Target, a Bet v I/Major latex protein domain-containing protein from Venturia: MTTKSTVKTALPKDLSPETLIAALHNHELYFKLSDPDVISTVLKSGDPSKIGEACVYTVTSKAHTADYQVTSQADGLDTKAAVKSPVGTLNITTKWRVADGTLKEDIEIEANFVMRKMAKGPTEKNAEETHRKFLVEVAKA

Starting minibinder, 71 residues: KIKKLKKKAKKLLRRIIRDIDDPFVKHFANMLIDFLNDDDDDDDDEEEMEKELEKMIKQLEDYLKEELKKQ

The site on the target has two main parts. One is a loop carrying S85, P86 and V87, near the strand residues H64 and V83. The other is a helical stretch that displays F113, V114, K117 and M118. The binder meets this largely nonpolar surface with helix 2 (F24, V25, F28, L32, F35), helix 3 (E48, M49, E52, M56, Q59, L60, Y63) and D43 in the acidic loop between them. All structures and effects described here are computed, with each outcome resting on how a predicted interface is rated rather than on a measurement.

## Mutant 1

What does F28Y+L60K do to the starting design?

Predicted binding is much weaker, and the binder can no longer be placed reliably on the target. In the parent sequence, F28 lies against target S85, P86, V87 and M118, while L60 also meets V87. A hydroxyl and a positive charge are probably costly to bury around this nonpolar loop, though their effects cannot be separated. Neither change is kept.

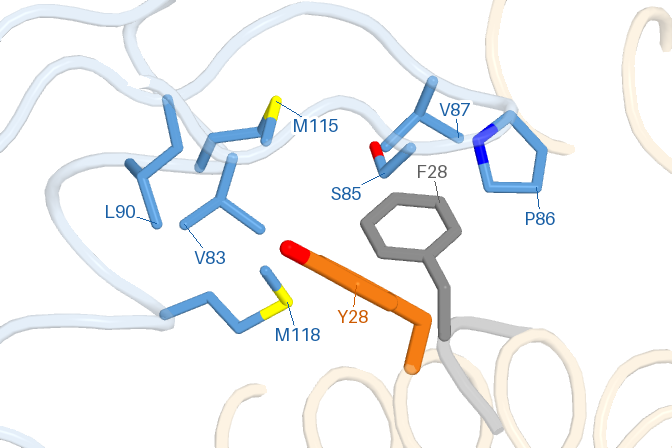
F28Y, with the old side chain gray, the new one orange, and target residues including S85, P86, V87 and M118 blue. Here and below, any dashes link polar atoms that lie close in one sampled model; the text goes by what most predictions agree on, which may be fewer bonds.

## Mutant 2

How does D45E+E52G compare with the starting design?

It is predicted to bind better and becomes the parent sequence. In the binder's loop, D45 has no stable partner, whereas the longer E45 reaches target F113 and forms a salt bridge with K117. In helix 3, G52 gives up the glutamate's contact with target F113 and only grazes V114. The gain could come from the added reach, the removal of a charge beside a nonpolar patch, or both.

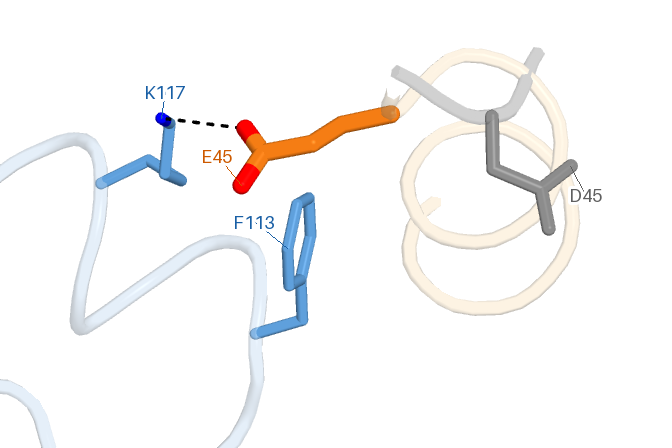
D45E beside target F113 and K117.

## Mutant 3

What follows from L32W+L60I, which keeps both positions hydrophobic?

Predicted affinity is far lower, with no dependable binding arrangement. Binder L32 normally rests on target M118, and L60 on V87. The bulky tryptophan may crowd the interface, or isoleucine's branch near the backbone may fit poorly. Hydrophobic character alone appears insufficient, and the parent sequence stays.

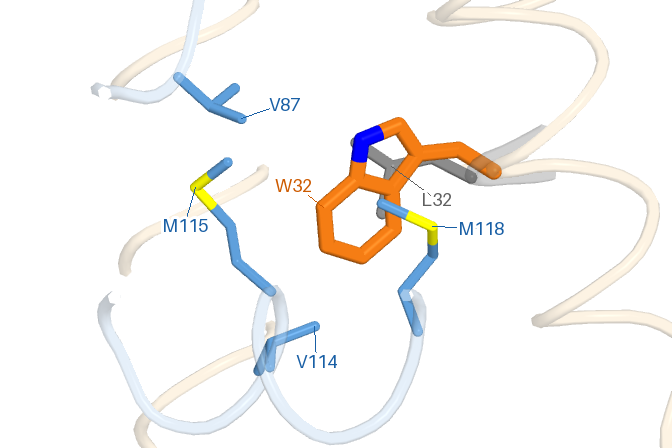
L32W among target V87, V114, M115 and M118.

## Mutant 4

How does F28I+F35I, replacing two rings in helix 2, fare?

The pair is expected to hurt and is dropped. Binder F28 covers target S85, P86, V87 and M115 in the parent sequence, but I28 reaches only M118. I35 holds target K117 and M118 while losing V114. New contacts from binder M31 to target M118 and P122, and from L32 to V87, do not compensate. Isoleucine seems too small to span what the rings cover.

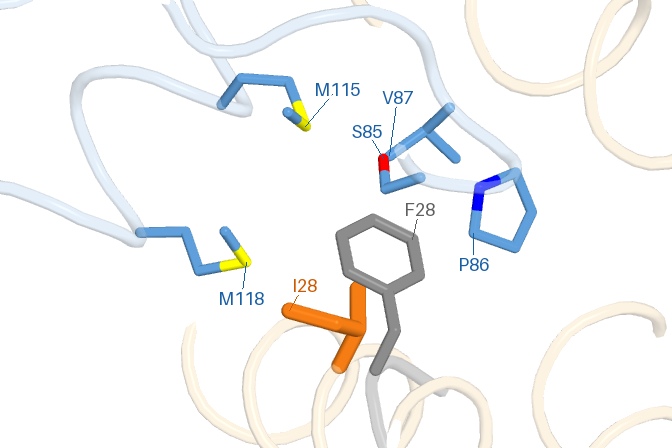
F28I with target S85, P86, V87, M115 and M118.

## Mutant 5

What happens when F24M+M56F exchanges residue types between two helices?

Predicted binding is weaker, so the parent sequence stands. Binder F24 touches target H64 and V83, whereas M24 retains only H64. F56 meets the same target residues as the methionine, V87 and V114, but binder F35 loses its contact with V114. Either reduced coverage at 24 or a rigid ring at 56 could be responsible.

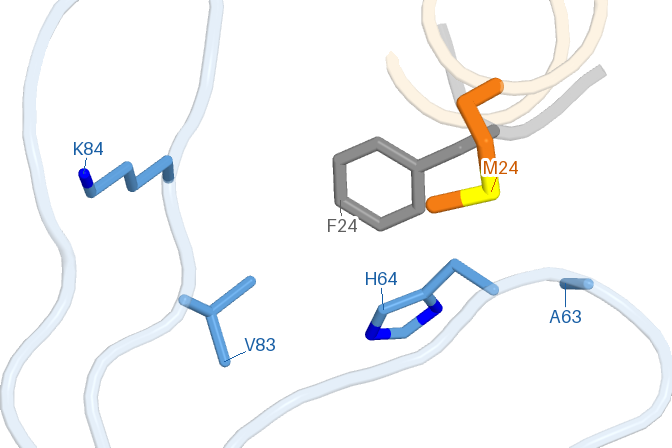
F24M near target A63, H64, V83 and K84.

## Mutant 6

What is the effect of F35L+Y63D?

This mutant is predicted to bind far worse and is set aside, its position on the target uncertain. It removes two binder rings: F35, which lies on target V114, K117 and M118, and Y63, which lies on P86. Aromatic faces pack well against proline, and a short, charged aspartate is probably a poor substitute. The smaller leucine may add to the loss.

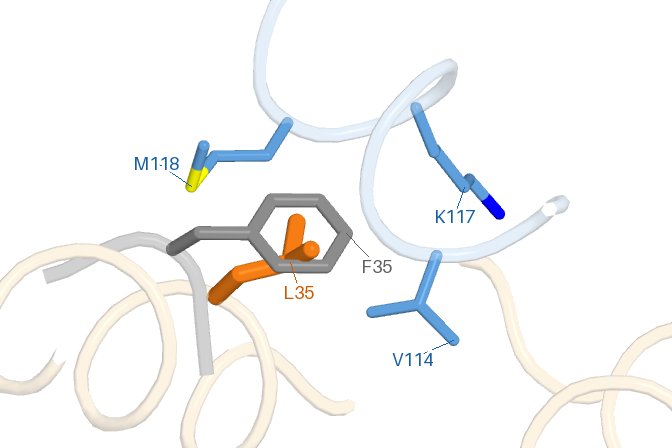
F35L next to target V114, K117 and M118.

## Mutant 7

Where does F24Q+Q59W stand against the parent sequence?

Its predicted affinity is lower, and it is not kept. Q24 loses target V83 but touches A63 and H64, and makes hydrogen bonds to T65 and the backbone of S61 and H64. W59 adds target G88 and N112 to the glutamine's V87 contact, while binder F28 loses M115. More contacts need not mean a better fit: the new hydrogen bonds may only replace ones made with water.

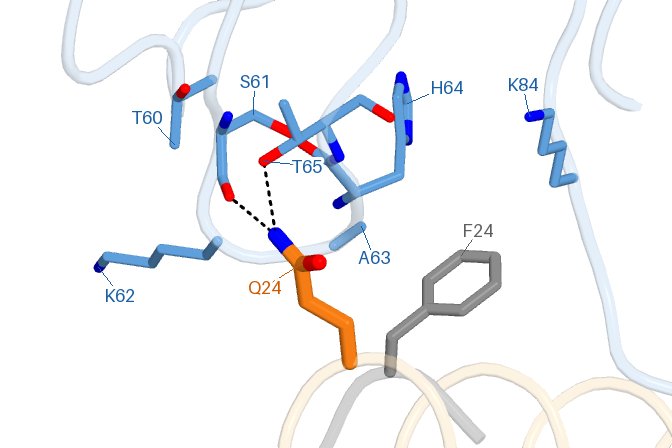
F24Q with target residues including S61, A63, H64 and T65.

## Mutant 8

What comes of M31F+E61R?

Predicted binding is about the same, and the parent sequence remains. Binder M31 only brushes target M118, whereas F31 settles against M118 and P122. Binder position 61 has no lasting target contact with either charge. The extra packing brings no evident gain, which the contacts do not explain.

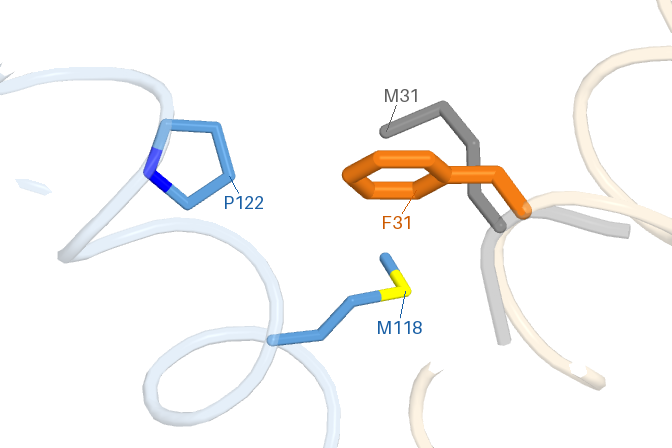
M31F beside target M118 and P122.

## Mutant 9

How does the design respond to F24L+F35Y in helix 2?

Predicted affinity is essentially unchanged, and neither change is adopted. L24 keeps target H64, loses V83 and forms a backbone-to-backbone hydrogen bond with A63. Y35 keeps target K117 and M118 but loses V114, while binder M31 gains a firmer contact with M118. A nonpolar residue at 24 and a ring at 35 appear to preserve enough of the fit.

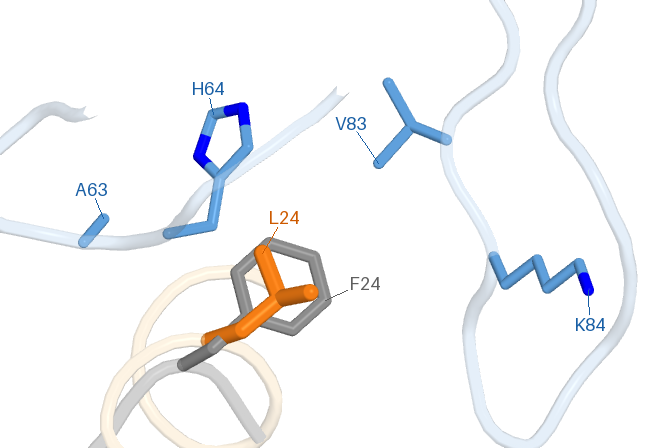
F24L near target A63, H64, V83 and K84.

## Mutant 10

What do the two valines of F35V+E45V do?

Together they are expected to hurt, and both are discarded. V35 loses target V114 while retaining K117 and M118. V45 still touches target F113 but cannot form the salt bridge with K117. Elsewhere, binder D41 pairs with target K117, E48 pairs with R116, and M31 meets M118, without offsetting the loss. As in mutant 4, a small branched residue at 35 is a plausible cause.

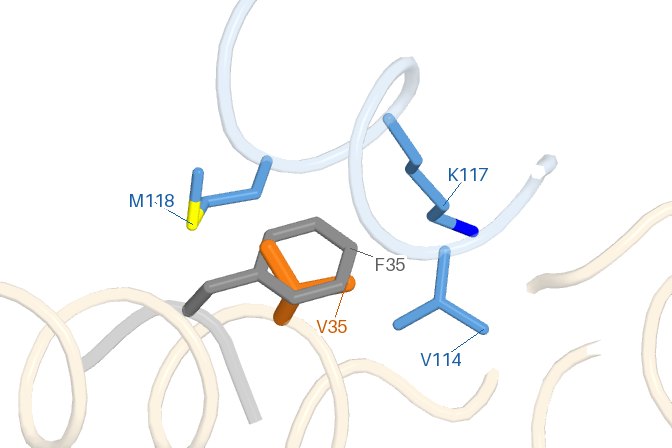
F35V with target V114, K117 and M118.

## Mutant 11

What is the result of F24H+F35D?

Predicted binding is far weaker, and no well-defined complex emerges. Both binder positions become more polar: 24 where it faced target H64 and V83, and 35 where it faced V114, K117 and M118. Aspartate might seem a good partner for the lysine, but it would probably leave the neighbouring valine and methionine poorly covered. The parent sequence is retained.

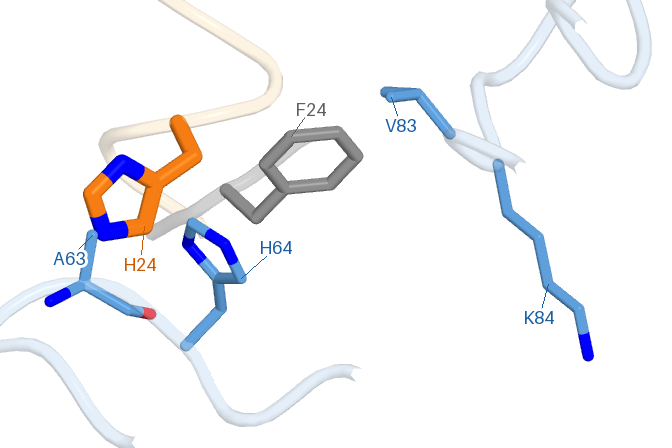
F24H beside target A63, H64, V83 and K84.

## Mutant 12

How does F28A+F35Y turn out?

It is predicted to bind much worse and is not carried forward. A28 has no steady hold on the target, giving up S85, P86, V87 and M115. Y35 maintains contact with target V114, K117 and M118, and binder M31 gains M118. Since F35Y is tolerated in mutant 9, removal of the ring at 28 is the likelier cause.

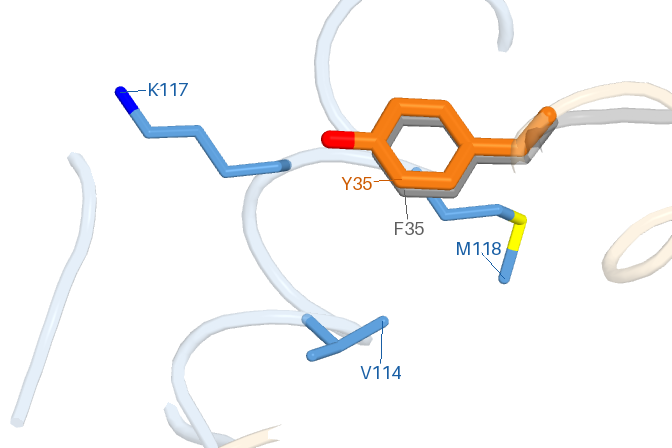
F35Y next to target V114, K117 and M118.

## Mutant 13

What happens with F24L+M49Q?

Predicted affinity is much lower, with no trustworthy placement of the binder, so the parent sequence stays. F24L, facing target H64, is tolerated in mutant 9, which directs suspicion to M49Q. Binder M49 in helix 3 rests against target F113, and a polar amide probably suits that ring less well than methionine does, despite its similar size.

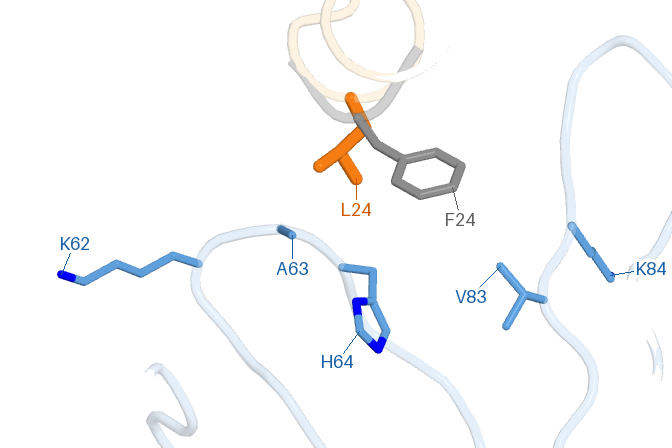
F24L with target K62, A63, H64, V83 and K84.

## Mutant 14

How does the aromatic pair F24W+F35Y compare?

It is predicted to bind about as well as the parent sequence, which it does not replace. W24 preserves the contacts with target H64 and V83 and adds a hydrogen bond to the K84 backbone. Y35 keeps target K117 and M118 but loses V114, and binder M31 gains M118. Position 24 appears to have room for a larger ring, with no clear benefit.

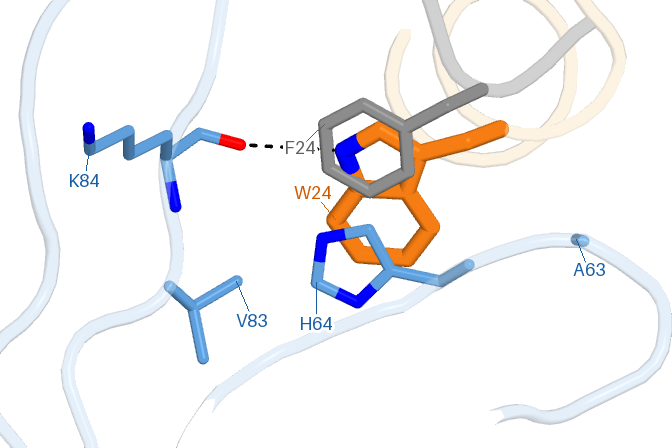
F24W near target A63, H64, V83 and K84.

## Mutant 15

What does F35W+D42E do?

The pair is expected neither to help nor to hurt, and is left out. W35 covers target V114, K117 and M118 as phenylalanine does, adding a hydrogen bond to the K117 backbone. Binder M31 again gains target M118, while loop position 42 has no regular partner before or after. The result suggests that a broad ring at 35 matters more than its exact identity.

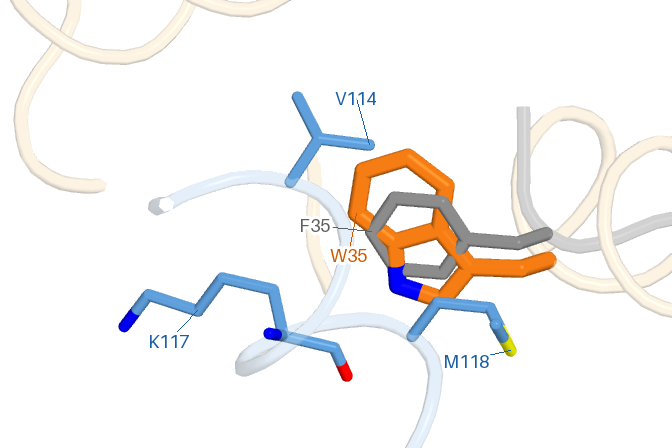
F35W beside target V114, K117 and M118.

## Mutant 16

What follows when F28W+E45R enlarges a ring and reverses a charge?

Predicted binding holds roughly level, and the parent sequence is kept. W28 retains target S85, P86, V87 and M115. R45 loses the salt bridge with target K117 but still lies against F113. Unless the two changes offset each other, that salt bridge is dispensable, and a long side chain at 45 may serve with either charge.

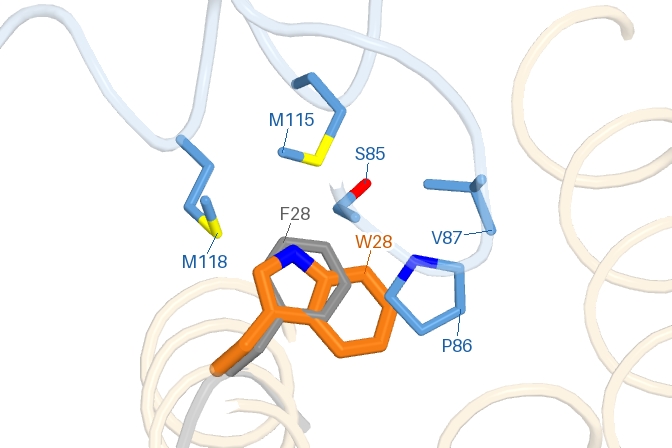
F28W with target S85, P86, V87 and M115.

## Mutant 17

How does K11R+G52T fare?

Predicted affinity is higher, and this mutant becomes the parent sequence. Position 11 in helix 1 makes no steady target contact in either form. Where G52 only grazes target V114, T52 fits against N112, F113 and V114. Salt bridges also appear from binder D39 to target K117 and from E48 to R116. Threonine probably fills a gap and may steady helix 3 relative to flexible glycine, although it is not tested alone.

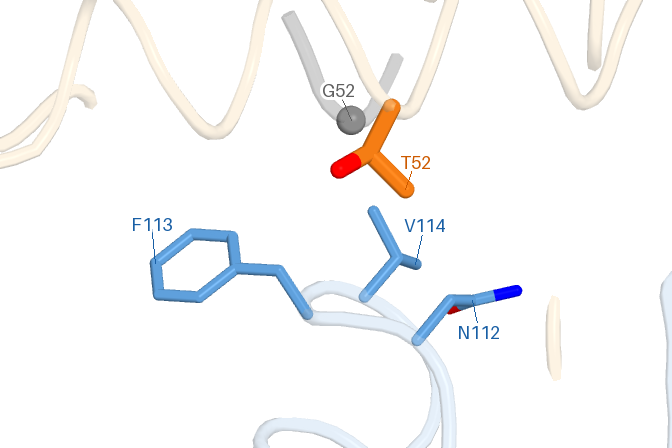
G52T next to target N112, F113 and V114.

## Mutant 18

What is the effect of K1S+M56E?

The mutant is predicted to bind worse and is dropped. Binder position 1 has no stable target contact either way. E56 keeps the methionine's contacts with target V87 and V114 and adds a hydrogen bond to N112, but binder F28 loses M115 and E48 loses its salt bridge with R116. Placing a charge between two valines probably costs more than the hydrogen bond returns.

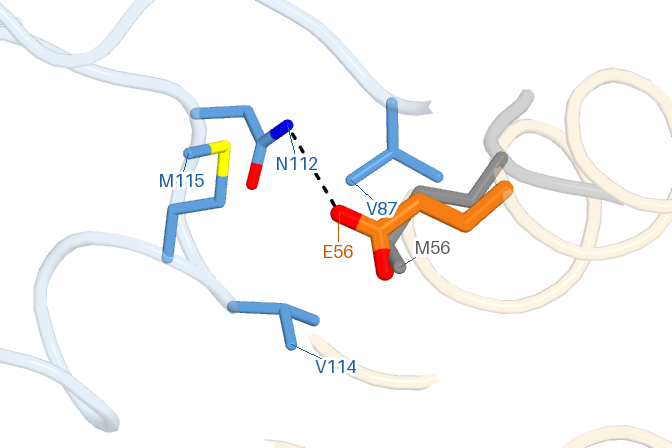
M56E among target V87, N112, V114 and M115.

## What the target wants from a binder

The best design is mutant 17, which differs from the start by K11R+D45E+E52T. Its predicted binding is far stronger than the starting design's, and its interface is modelled with confidence.

Final sequence: KIKKLKKKAKRLLRRIIRDIDDPFVKHFANMLIDFLNDDDDDDDEEEEMEKTLEKMIKQLEDYLKEELKKQ

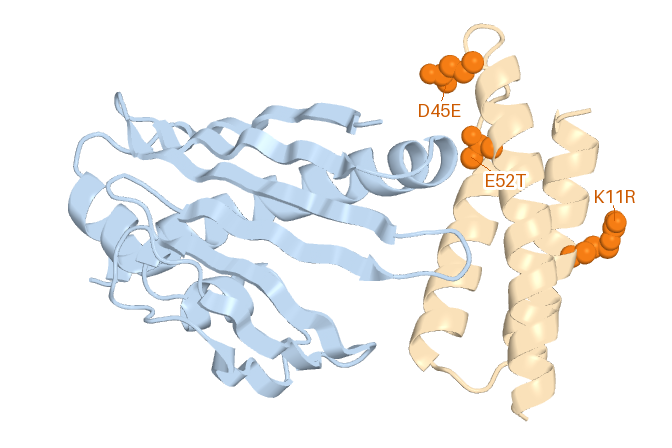
The final complex, with the target pale blue, the binder pale orange and side chains that differ from the start as orange spheres.

The predictions favor two aromatic anchors on binder helix 2. Position 28 covers the target's S85–V87 loop and nearby methionines, with phenylalanine or tryptophan. Position 35 lies on the target helix around V114, K117 and M118, with phenylalanine, tyrosine or tryptophan. Position 24, beside target H64, accepts phenylalanine, tryptophan or, in one pairing, leucine.

Around these, the predictions favor keeping binder L32 on target M118, M49 on F113 and V114, M56 and L60 on V87, and Y63 on P86. A compact threonine at 52 suits target N112, F113 and V114, and a long side chain at 45 reaches F113. Binder D39, E45 and E48 pair with target K117 or R116, though the charge at 45 appears optional.

The predictions disfavor mutants that shrink the rings at 28 or 35, or that put polar or charged groups at 24, 49, 56 or 60, or aspartate at 63. F28Y and L32W also call for caution, since each appears only alongside a change at 60 in a mutant predicted to bind far worse. Because all changes come in pairs, these preferences for single positions are inferences. Overall, the predictions favor well-fitted nonpolar coverage over extra hydrogen bonds.